# An antibody Fv against a bacterial toxin component

## Target and site

The target is the toxin component of a toxin-antitoxin system from the Bacteroidota/Chlorobiota group, possibly a single domain of it. The site combines charged and hydrophobic helical surfaces with neighbouring loops. All structures and outcomes here come from computational prediction, and no binding has been measured.

Target sequence: MRKTVVLDACVLYSASLRDFLLHLAQQKLYKPRWSDRINDEWIHNVLKNRPDLSEHSFHRLRVLMDEAFPNANVKDYDHFMGGLSLPDQGDNHVLAAAIKAKADFIVTFNIKDFPSKELITHALKSIHPDEFLTSLIKESPVKATQAFLNQVEHLNNPSIPATKLLDTFRKNNIQNSANLLENLL

Starting Fv: VH: EVQLVESGGGLVQPGGSLRLSCAASGFTFSRYLMHWVRQAPGKGLEWVASINVYDGSTSYADSVKGRFTISADTSKNTAYLQMNSLRAEDTAVYYCARSDGDEVTPISFGDLEYWGQGTLVTVSS VL: DIQMTQSPSSLSASVGDRVTITCRASQSGWPNIRAWYQQKPGKAPKLLIYSNSILQSGVPSRFSGSRSGTDFTLTISSLQPEDFATYYCQQNGRKGRITFGQGTKVELK

Predicted starting complex, target first:
């Protein structure tokens, strides 16, 4: 059964991880969800750290993501906000979008910001990206390997080999997924 | 103002060689991809080659691979197309074009926002 | 590699008509990136639509790009005299390759 997951801003922040997740979704391994607020959040943080990058280029990227996955952008979830009390109030919109989307998981590096106490009443769980990815790779190793190889084949800014992309994954805290992929190649 | 000006076209015999230049101005050359696109008389557009000026990586259409070489000289803000072993079917107007090499995503967007006016290459006995 | 089929190869239309041009690619979804170009005789192509659906600056709002499955469509909602031209679609492929459609000539009826 394909899982429906909301991708938190911290997960979409990393270009290599974001791109891999999109290639996995293209292979039909899971159903991605995001929102305009989630995208605003990670783009704002990238531009804060890299003010030399173009806001227009991020607009182009959002359009491509929404066009590739037309059901992914969650709308009309504000009415869930009032009953939510996550440790960081700034995360309530992520949980609200996940409730609206009837998601199975919120994929995030910040597990403690989504305590199971708050999520279980909505039939939701939080999951670390490396745990989520290893579960997909183990469940569908041929499709997951194909998604990774497709990512390598499309890289042209810059073009990098598979071994270097795996090293980038390790630096981005998805090392168990990188090791699993390396063994399957 | 972004400008791309091609030069170096002309008449050449089959088997001969020619080098096209694309002089670029009005932008930071090393931040972009440069492309050559050709159009044979009365025909459609055919992509020929691309270079990422930032990292030097290149790509080629199968019809020209092994015969043509794209390059860039950042000191002159100029992209080049070296064409060897020319054939009659290489006769075309050759355009240079620019697309973004922005680091926002590891995938070039590939849209050709700016084009030169083209230079005619005729391969004829 | 990516296969592109653009249709029709030509069409005749009157000022004010709604015009639709379609490109079909063998693949859709991520990371398939598409663009549309207009070319008038003796001129370089001009970018109209990029990143699937974004209108290039200075292009009139009567132009739009959309998709339906593997079909990528350019629509001109109300054809104007300056729109008689040849239109090309483009899709990016693997390893930085670019593919153009065969072109569609839009002629005055």
């Amino acid at each position: 059964m394909r899982k429906t997951v909301v991708l938190d801003a911290c997960v979409l922040y990393s270009a290599s991880l974001r791109d891999f997740l999109l290639h996995l979704a293209q292979q039909k391994l899971y159903k991605p969800r995001w929102s305009d607020r989630i995208n605003d959040e990670w783009i704002h943080n990238v531009l804060k750290n890299r003010p030399d990058l173009s806001e227009h280029s991020f607009h182009r990227l959002r359009v491509l993501m929404d066009e590739a996955f037309p059901n992914a952008n969650v709308k009309d979830y504000d009415h869930f906000m009032g009953g939510l009390s996550l440790p960081d109030q700034g995360d309530n919109h992520v949980l609200a979008a996940a409730i609206k989307a009837k998601a199975d998981f919120i994929v995030t590096f910040n597990i403690k910001d989504f305590p199971s106490k708050e999520l279980i009443t909505h039939a939701l769980k939080s999951i670390h990206p490396d745990e989520f990815l290893t579960s997909l790779i183990k469940e569908s190793p041929v499709k997951a390997t194909q998604a990774f190889l497709n990512q390598v084949e499309h890289l042209n800014n810059p073009s990098i080999p598979a071994t270097k992309l795996l090293d980038t994954f390790r630096k981005n805290n998805i090392q168990n997924s990188a090791n699993l992929l390396e063994n399957l190649l | 103002e972004v400008q791309l000006v091609e030069s170096g076209g002309g008449l050449v015999q089959p088997g001969g060689s020619l080098r096209l230049s694309c002089a670029a101005s009005g932008f930071t050359f090393s931040r972009y991809l440069m492309h050559w696109v050709r159009q044979a008389p009365g025909k459609g557009l055919e992509w020929v080659a691309s270079i990422n000026v930032y990292d030097g990586s290149t790509s080629y259409a199968d019809s020209v691979k092994g015969r043509f070489t794209i390059s860039a000289d950042t000191s002159k803000n100029t992209a080049y197309l070296q064409m060897n072993s020319l054939r009659a079917e290489d006769t075309a107007v050759y355009y240079c074009a620019r697309s973004d090499g922005d680091e926002v995503t590891p995938i070039s967007f590939g849209d050709l926002e700016y084009w030169g006016q083209g230079t005619l290459v005729t391969v004829s006995s | 590699d990516i296969q592109m089929t653009q249709s029709p190869s030509s069409l005749s239309a009157s000022v004010g008509d709604r015009v639709t041009i379609t490109c079909r690619a063998s693949q859709s979804g991520w990371p398939n990136i598409r663009a549309w170009y207009q070319q008038k005789p003796g001129k370089a192509p001009k970018l109209l639509i990029y990143s699937n659906s974004i209108l290039q600056s200075g292009v009139p709002s009567r132009f739009s790009g959309s998709r339906s499955g593997t079909d990528f469509t350019l629509t001109i909602s109300s054809l104007q005299p300056e729109d008689f031209a040849t239109y090309y679609c483009q899709q990016n492929g693997r390893k930085g390759r670019i593919t153009f459609g065969q072109g569609t000539k839009v002629e005055l009826k």

Numbering is sequential along each chain. Binder residues are marked VH or VL, and all others belong to the target. In the starting model, VH CDR-H3 reaches Arg50 to Leu64 and the loop from Leu155 to Asn157. VL CDR-L1 lies near His23, and CDR-L2 runs along the helix from His56 to Glu67. Each design is built on the current lead, the best so far, and compared with it.

## CDR-H3 and CDR-L1

The VH V104L and T105D variant is predicted to engage the target far less strongly than the current lead, the starting Fv. VH Val104 packs against Leu53, Ser57 and Phe58, while VH Thr105 only grazes Arg18 and Asn157. The variant has no reliable pose, so the contacts cannot show whether added bulk, added charge or both are responsible.

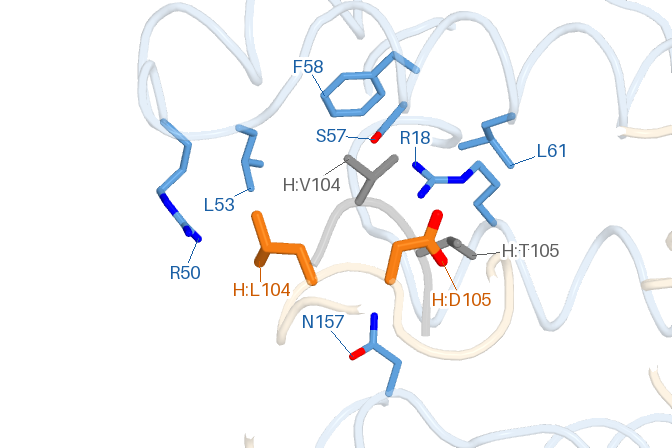
VH V104L and T105D, laid onto the earlier pose near target Arg18, Leu53 and Phe58, with old side chains gray, new ones orange and target residues blue. In every panel, a dashed line is a polar contact in that particular model; the text counts only contacts that most of the models share.

The predicted binding call for VH D102E is a loss. VH Asp102 hydrogen-bonds to Ser57 and makes a backbone hydrogen bond with Asn157, whereas glutamate scarcely reaches either. The charge is unchanged, so the extra methylene probably misplaces the carboxylate.

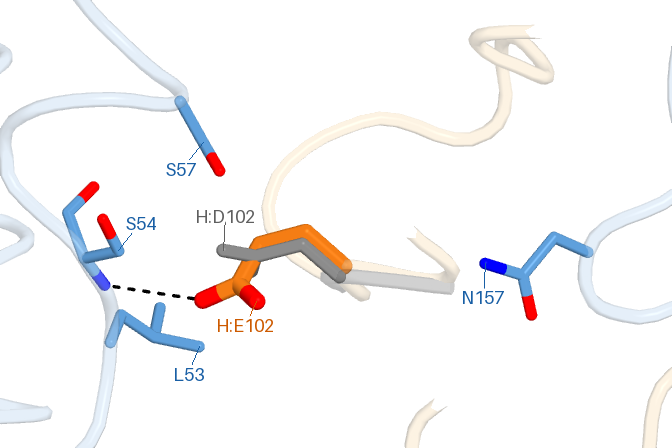
VH D102E with target Leu53, Ser57 and Asn157.

With VL G29L, modelled binding is sharply down against the current lead. The glycine only brushes Gln26 and Ala68. Leucine packs against His154, but the pose shifts, breaking hydrogen bonds from VL Ser28 to Gln26, VL Trp30 to Asp19 and VH Asp102 to Asn157. Glycine may supply a backbone shape or clearance that the loop needs.

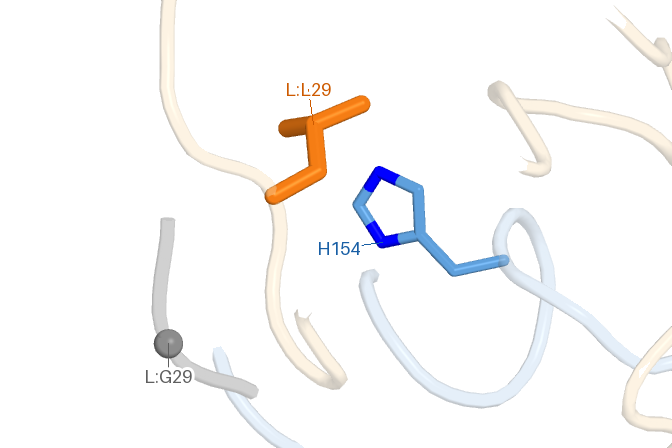
VL G29L with target His154, the old binder laid onto the new pose.

## The Arg60 helix and the His23 surface

After VL Y50S and N52M, the binder is expected to show about the same affinity as the current lead, which is retained. Serine gives up the hydrogen bond to His56 and the packing on His56 and Arg60 that VL Tyr50 provides. Methionine packs against Glu67, which VL Asn52 hardly contacts. The effects may cancel, or both may be small.

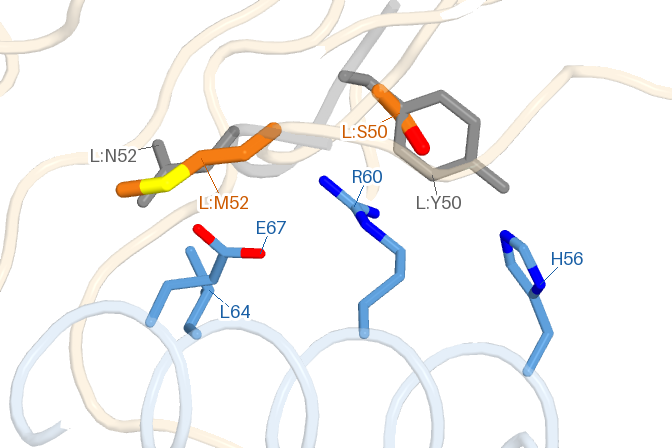
VL Y50S and N52M with target His56, Arg60, Leu64 and Glu67.

In the VL P31R variant, the predicted association is much weaker than in the current lead. VL Pro31 rests against His23 and His154, and with arginine the model finds no dependable pose. A long, charged side chain may fit poorly between the histidines, and losing proline may loosen the loop.

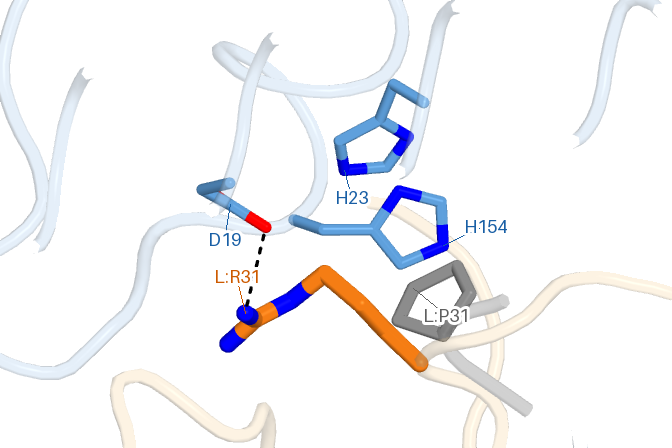
VL P31R with target Asp19, His23 and His154.

Given VH F109I and VL S51R, predicted binding drops steeply. VH Phe109 covers Arg60 and Leu64, while VL Ser51 hydrogen-bonds to Arg60 and packs against Leu64. The variant cannot be placed with confidence. Losing the ring and putting a positive charge beside Arg60 are both plausible costs, but neither is tested alone.

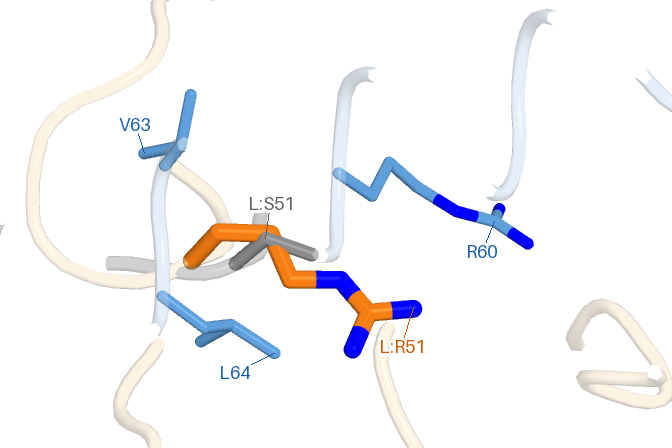
VL S51R with target Arg60, Val63 and Leu64.

The VL I54L variant is predicted to engage the target more strongly than the current lead, and replaces it. Leucine keeps the packing of isoleucine on Arg60 and Val63 and also reaches His59. Moving the branch away from the backbone appears to suit this helical face. Elsewhere, VH Ile107 gains packing on His154 and VH Ser108 a hydrogen bond to Asn156.

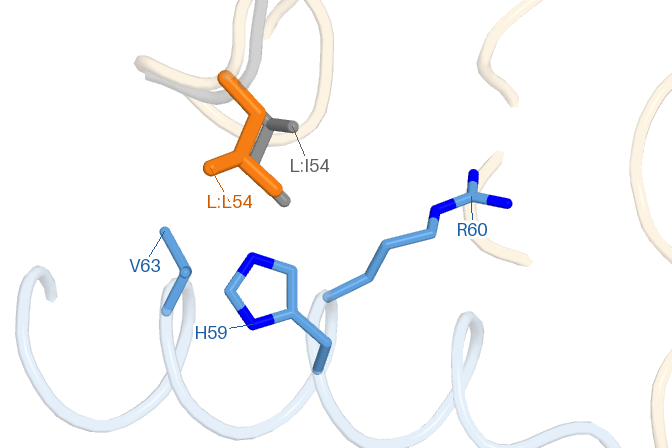
VL I54L with target His59, Arg60 and Val63.

## The Phe58 patch and the Glu67 edge

For VH V104F, the computed binding call is a loss. Valine packs against Ser57 and Phe58. Phenylalanine keeps Phe58 and extends to Val46, Arg50 and Leu53, but VH Asp102 loses its hold on Ser57 and VH Gly101 its backbone hydrogen bond to Asn157. The larger side chain seems to gain its contacts by displacing its neighbours.

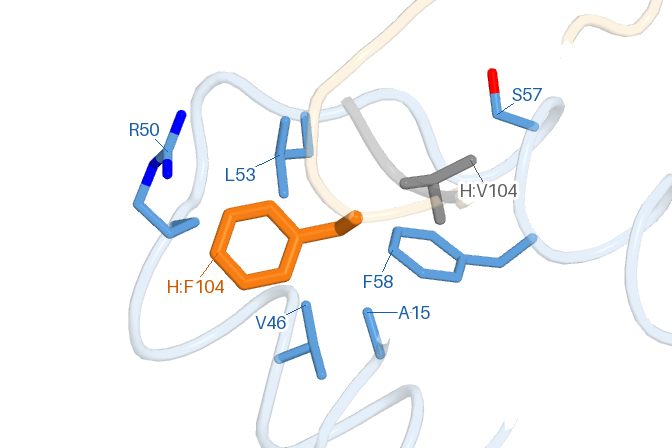
VH V104F with target Val46, Arg50, Leu53 and Phe58.

With VH D111E and VL S53R, modelled binding is up, and the pair passes into the current lead. VH Glu111 preserves the salt bridge to Arg60. Where VL Ser53 hydrogen-bonds to Glu67, arginine forms a salt bridge and packs against both Val63 and Glu67. Its long stem and charged tip suit a hydrophobic residue beside an acid, although the credit cannot be divided between the changes.

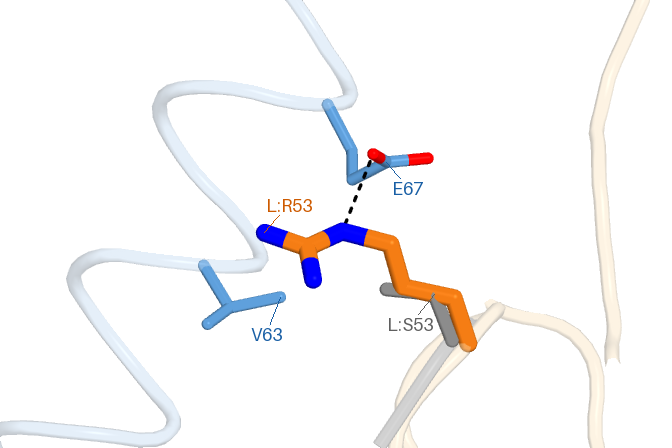
VL S53R with target Val63 and Glu67.

After VH D55S and VL N52I, the binder is expected to be roughly level in affinity with the current lead, and neither change is kept. VH Ser55 loses most of the aspartate's contact with Pro158. VL Ile52 adds Leu64 to the existing contact with Glu67, while VL Ser51 loses its hydrogen bond to Arg60. These gains and losses may offset one another.

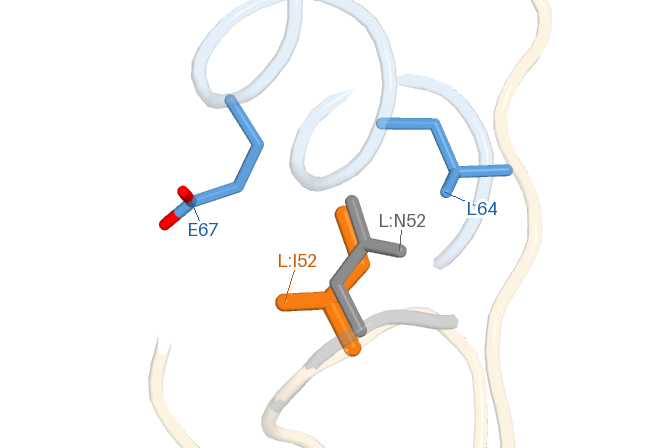
VL N52I with target Leu64 and Glu67.

## The Pro158 loop and the flanks of CDR-H3

In the variant with VH D55L, VL S28R and VL I33F, the predicted interaction is weaker than in the current lead. Each position keeps its contact: VH Leu55 with Pro158, VL Arg28 through the backbone with Gln26, and VL Phe33 with Leu64. A salt bridge to Glu153 passes from VL Lys95 to VL Arg94. The contacts do not explain the loss.

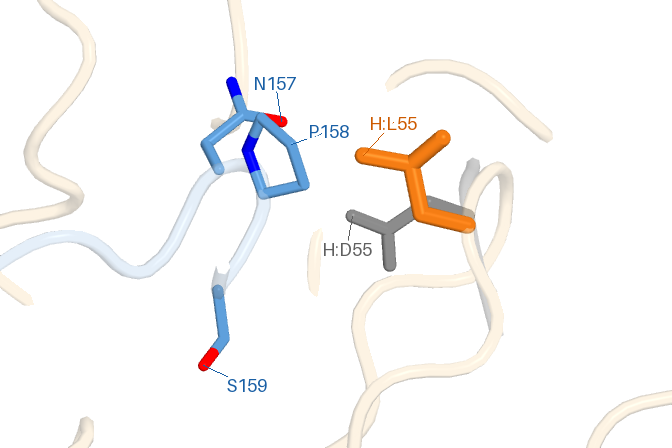
VH D55L with target Asn157, Pro158 and Ser159.

Given VH S108F, computed binding falls sharply. VH Ser108 makes a backbone hydrogen bond with Asn156, whereas phenylalanine packs against Leu61 and Leu64. The pose shifts, separating VH Asp102 from Asn157, VH Val104 from Leu61 and VH Phe109 from Arg60. The ring matches the leucines chemically but probably needs more room than the original pose allows.

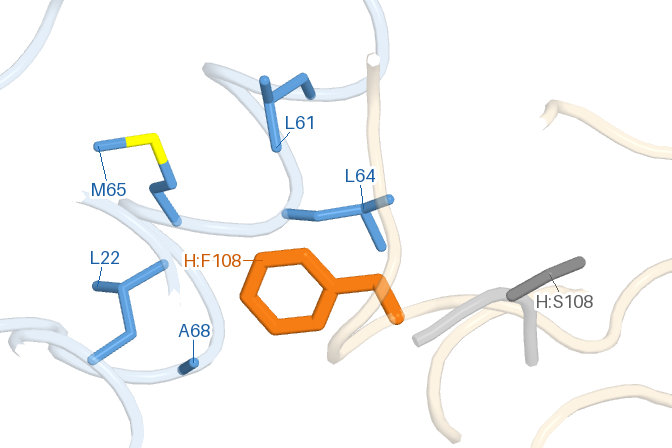
VH S108F with target Leu61, Leu64 and Met65, the old binder laid onto the new pose.

The variant combining VH E103I, VL P31T and VL G93T is predicted to engage the target far less strongly than the current lead. VH Ile103 removes a like-charge approach to Asp52 but forfeits the salt bridge to Arg50. VL Thr31 keeps His154 and loses His23, while VL Thr93, like glycine, only skims His154. VL Trp30 loses its hydrogen bond to Asp19 and its packing on Leu64 and Ala68. This fits a supporting role for VL Pro31, without isolating it as the cause.

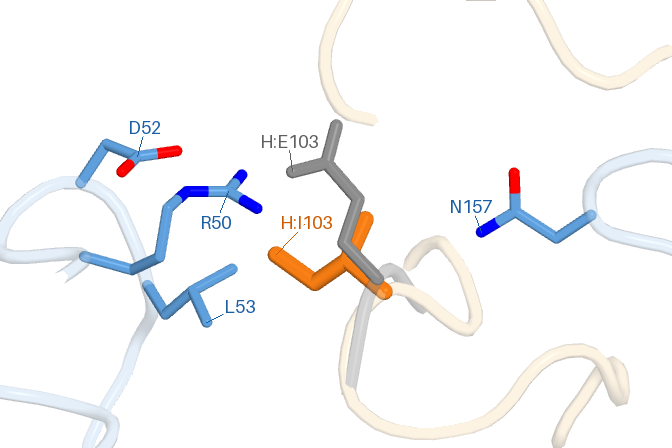
VH E103I with target Arg50, Asp52 and Leu53.

## Glu153 to Asn156

The predicted binding call for VL K95R is essentially no change, and the current lead stands. Arginine reproduces the packing, salt bridge and backbone hydrogen bond that lysine makes with Glu153. VL Arg94 also gains a salt bridge there, without evident benefit. Either basic residue appears adequate at VL position 95.

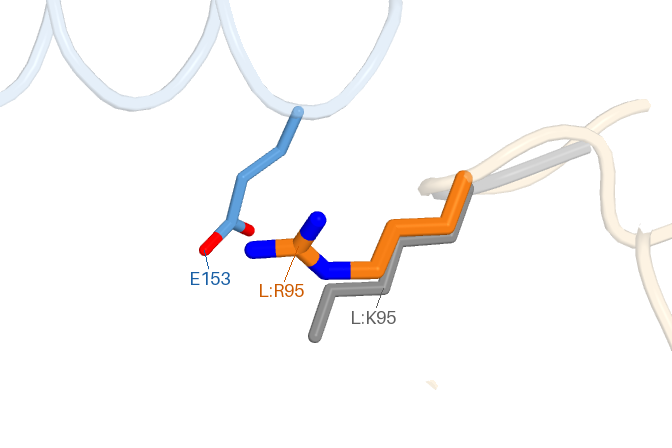
VL K95R with target Glu153.

With VH L33W, VL R94P and VL K95R, modelled binding is up, and this design becomes the current lead. VH Trp33 packs against Asn156, where leucine has no steady contact, and VH Phe109 moves from Arg60 to join it. VL Pro94 keeps His154 but gives up the arginine's contacts with Asn150 and Glu153, while VL Arg95 holds Glu153. Because K95R alone is neutral, the gain probably involves the tryptophan's broad ring, stiffening by proline, or both. It comes despite lost hydrogen bonds from VH Asn52 to Asn157 and from the VH Val104 backbone to Arg18.

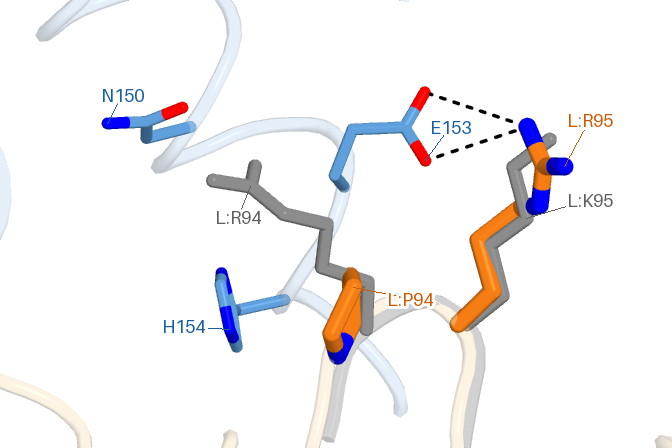
VL R94P and K95R with target Asn150, Glu153 and His154.

## The resulting complex

The best design overall carries VH L33W and D111E with VL S53R, I54L, R94P and K95R. Its predicted binding is far better than that of the starting Fv, and its interface is modelled with confidence.

Final Fv: VH: EVQLVESGGGLVQPGGSLRLSCAASGFTFSRYWMHWVRQAPGKGLEWVASINVYDGSTSYADSVKGRFTISADTSKNTAYLQMNSLRAEDTAVYYCARSDGDEVTPISFGELEYWGQGTLVTVSS VL: DIQMTQSPSSLSASVGDRVTITCRASQSGWPNIRAWYQQKPGKAPKLLIYSNRLLQSGVPSRFSGSRSGTDFTLTISSLQPEDFATYYCQQNGPRGRITFGQGTKVELK

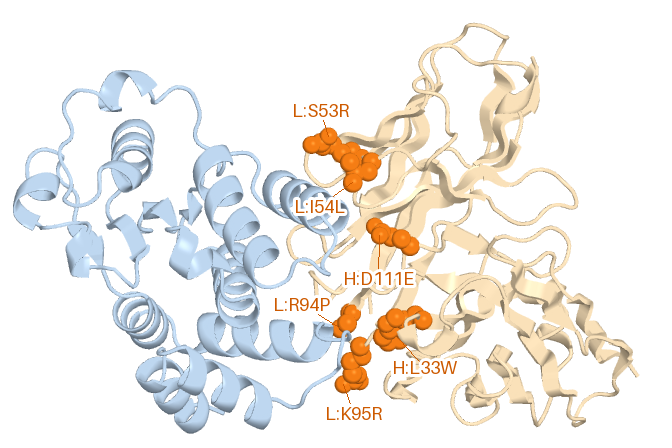
The whole final complex, with the target pale blue, the binder pale orange and side chains that differ from the start as orange spheres.

## What the target wants from a binder

The predictions favor complementary charges along the Arg60 helix. In the final model, VH Asp102 and Glu111 pair with Arg60, supported by a hydrogen bond from the small VL Ser51. VL Arg53 pairs with Glu67, and VL Leu54 covers His59, Arg60 and Val63. Near Glu153, lysine or arginine serves at VL position 95, and the best design adds VL Pro94 against His154 and VH Trp33 against Asn156.

VL Trp30, never itself changed, spans Leu22, His23, Leu64, Met65, Ala68 and Phe69. The predictions favor keeping glycine and proline on either side of it. In CDR-H3 they favor compact residues: aspartate at VH position 102, valine at 104 and serine at 108. Extra bulk at these positions or at VL Gly29, and arginine at VL position 31, are best avoided. Here, a larger side chain that makes new contacts can still lower predicted affinity when its neighbours lose theirs.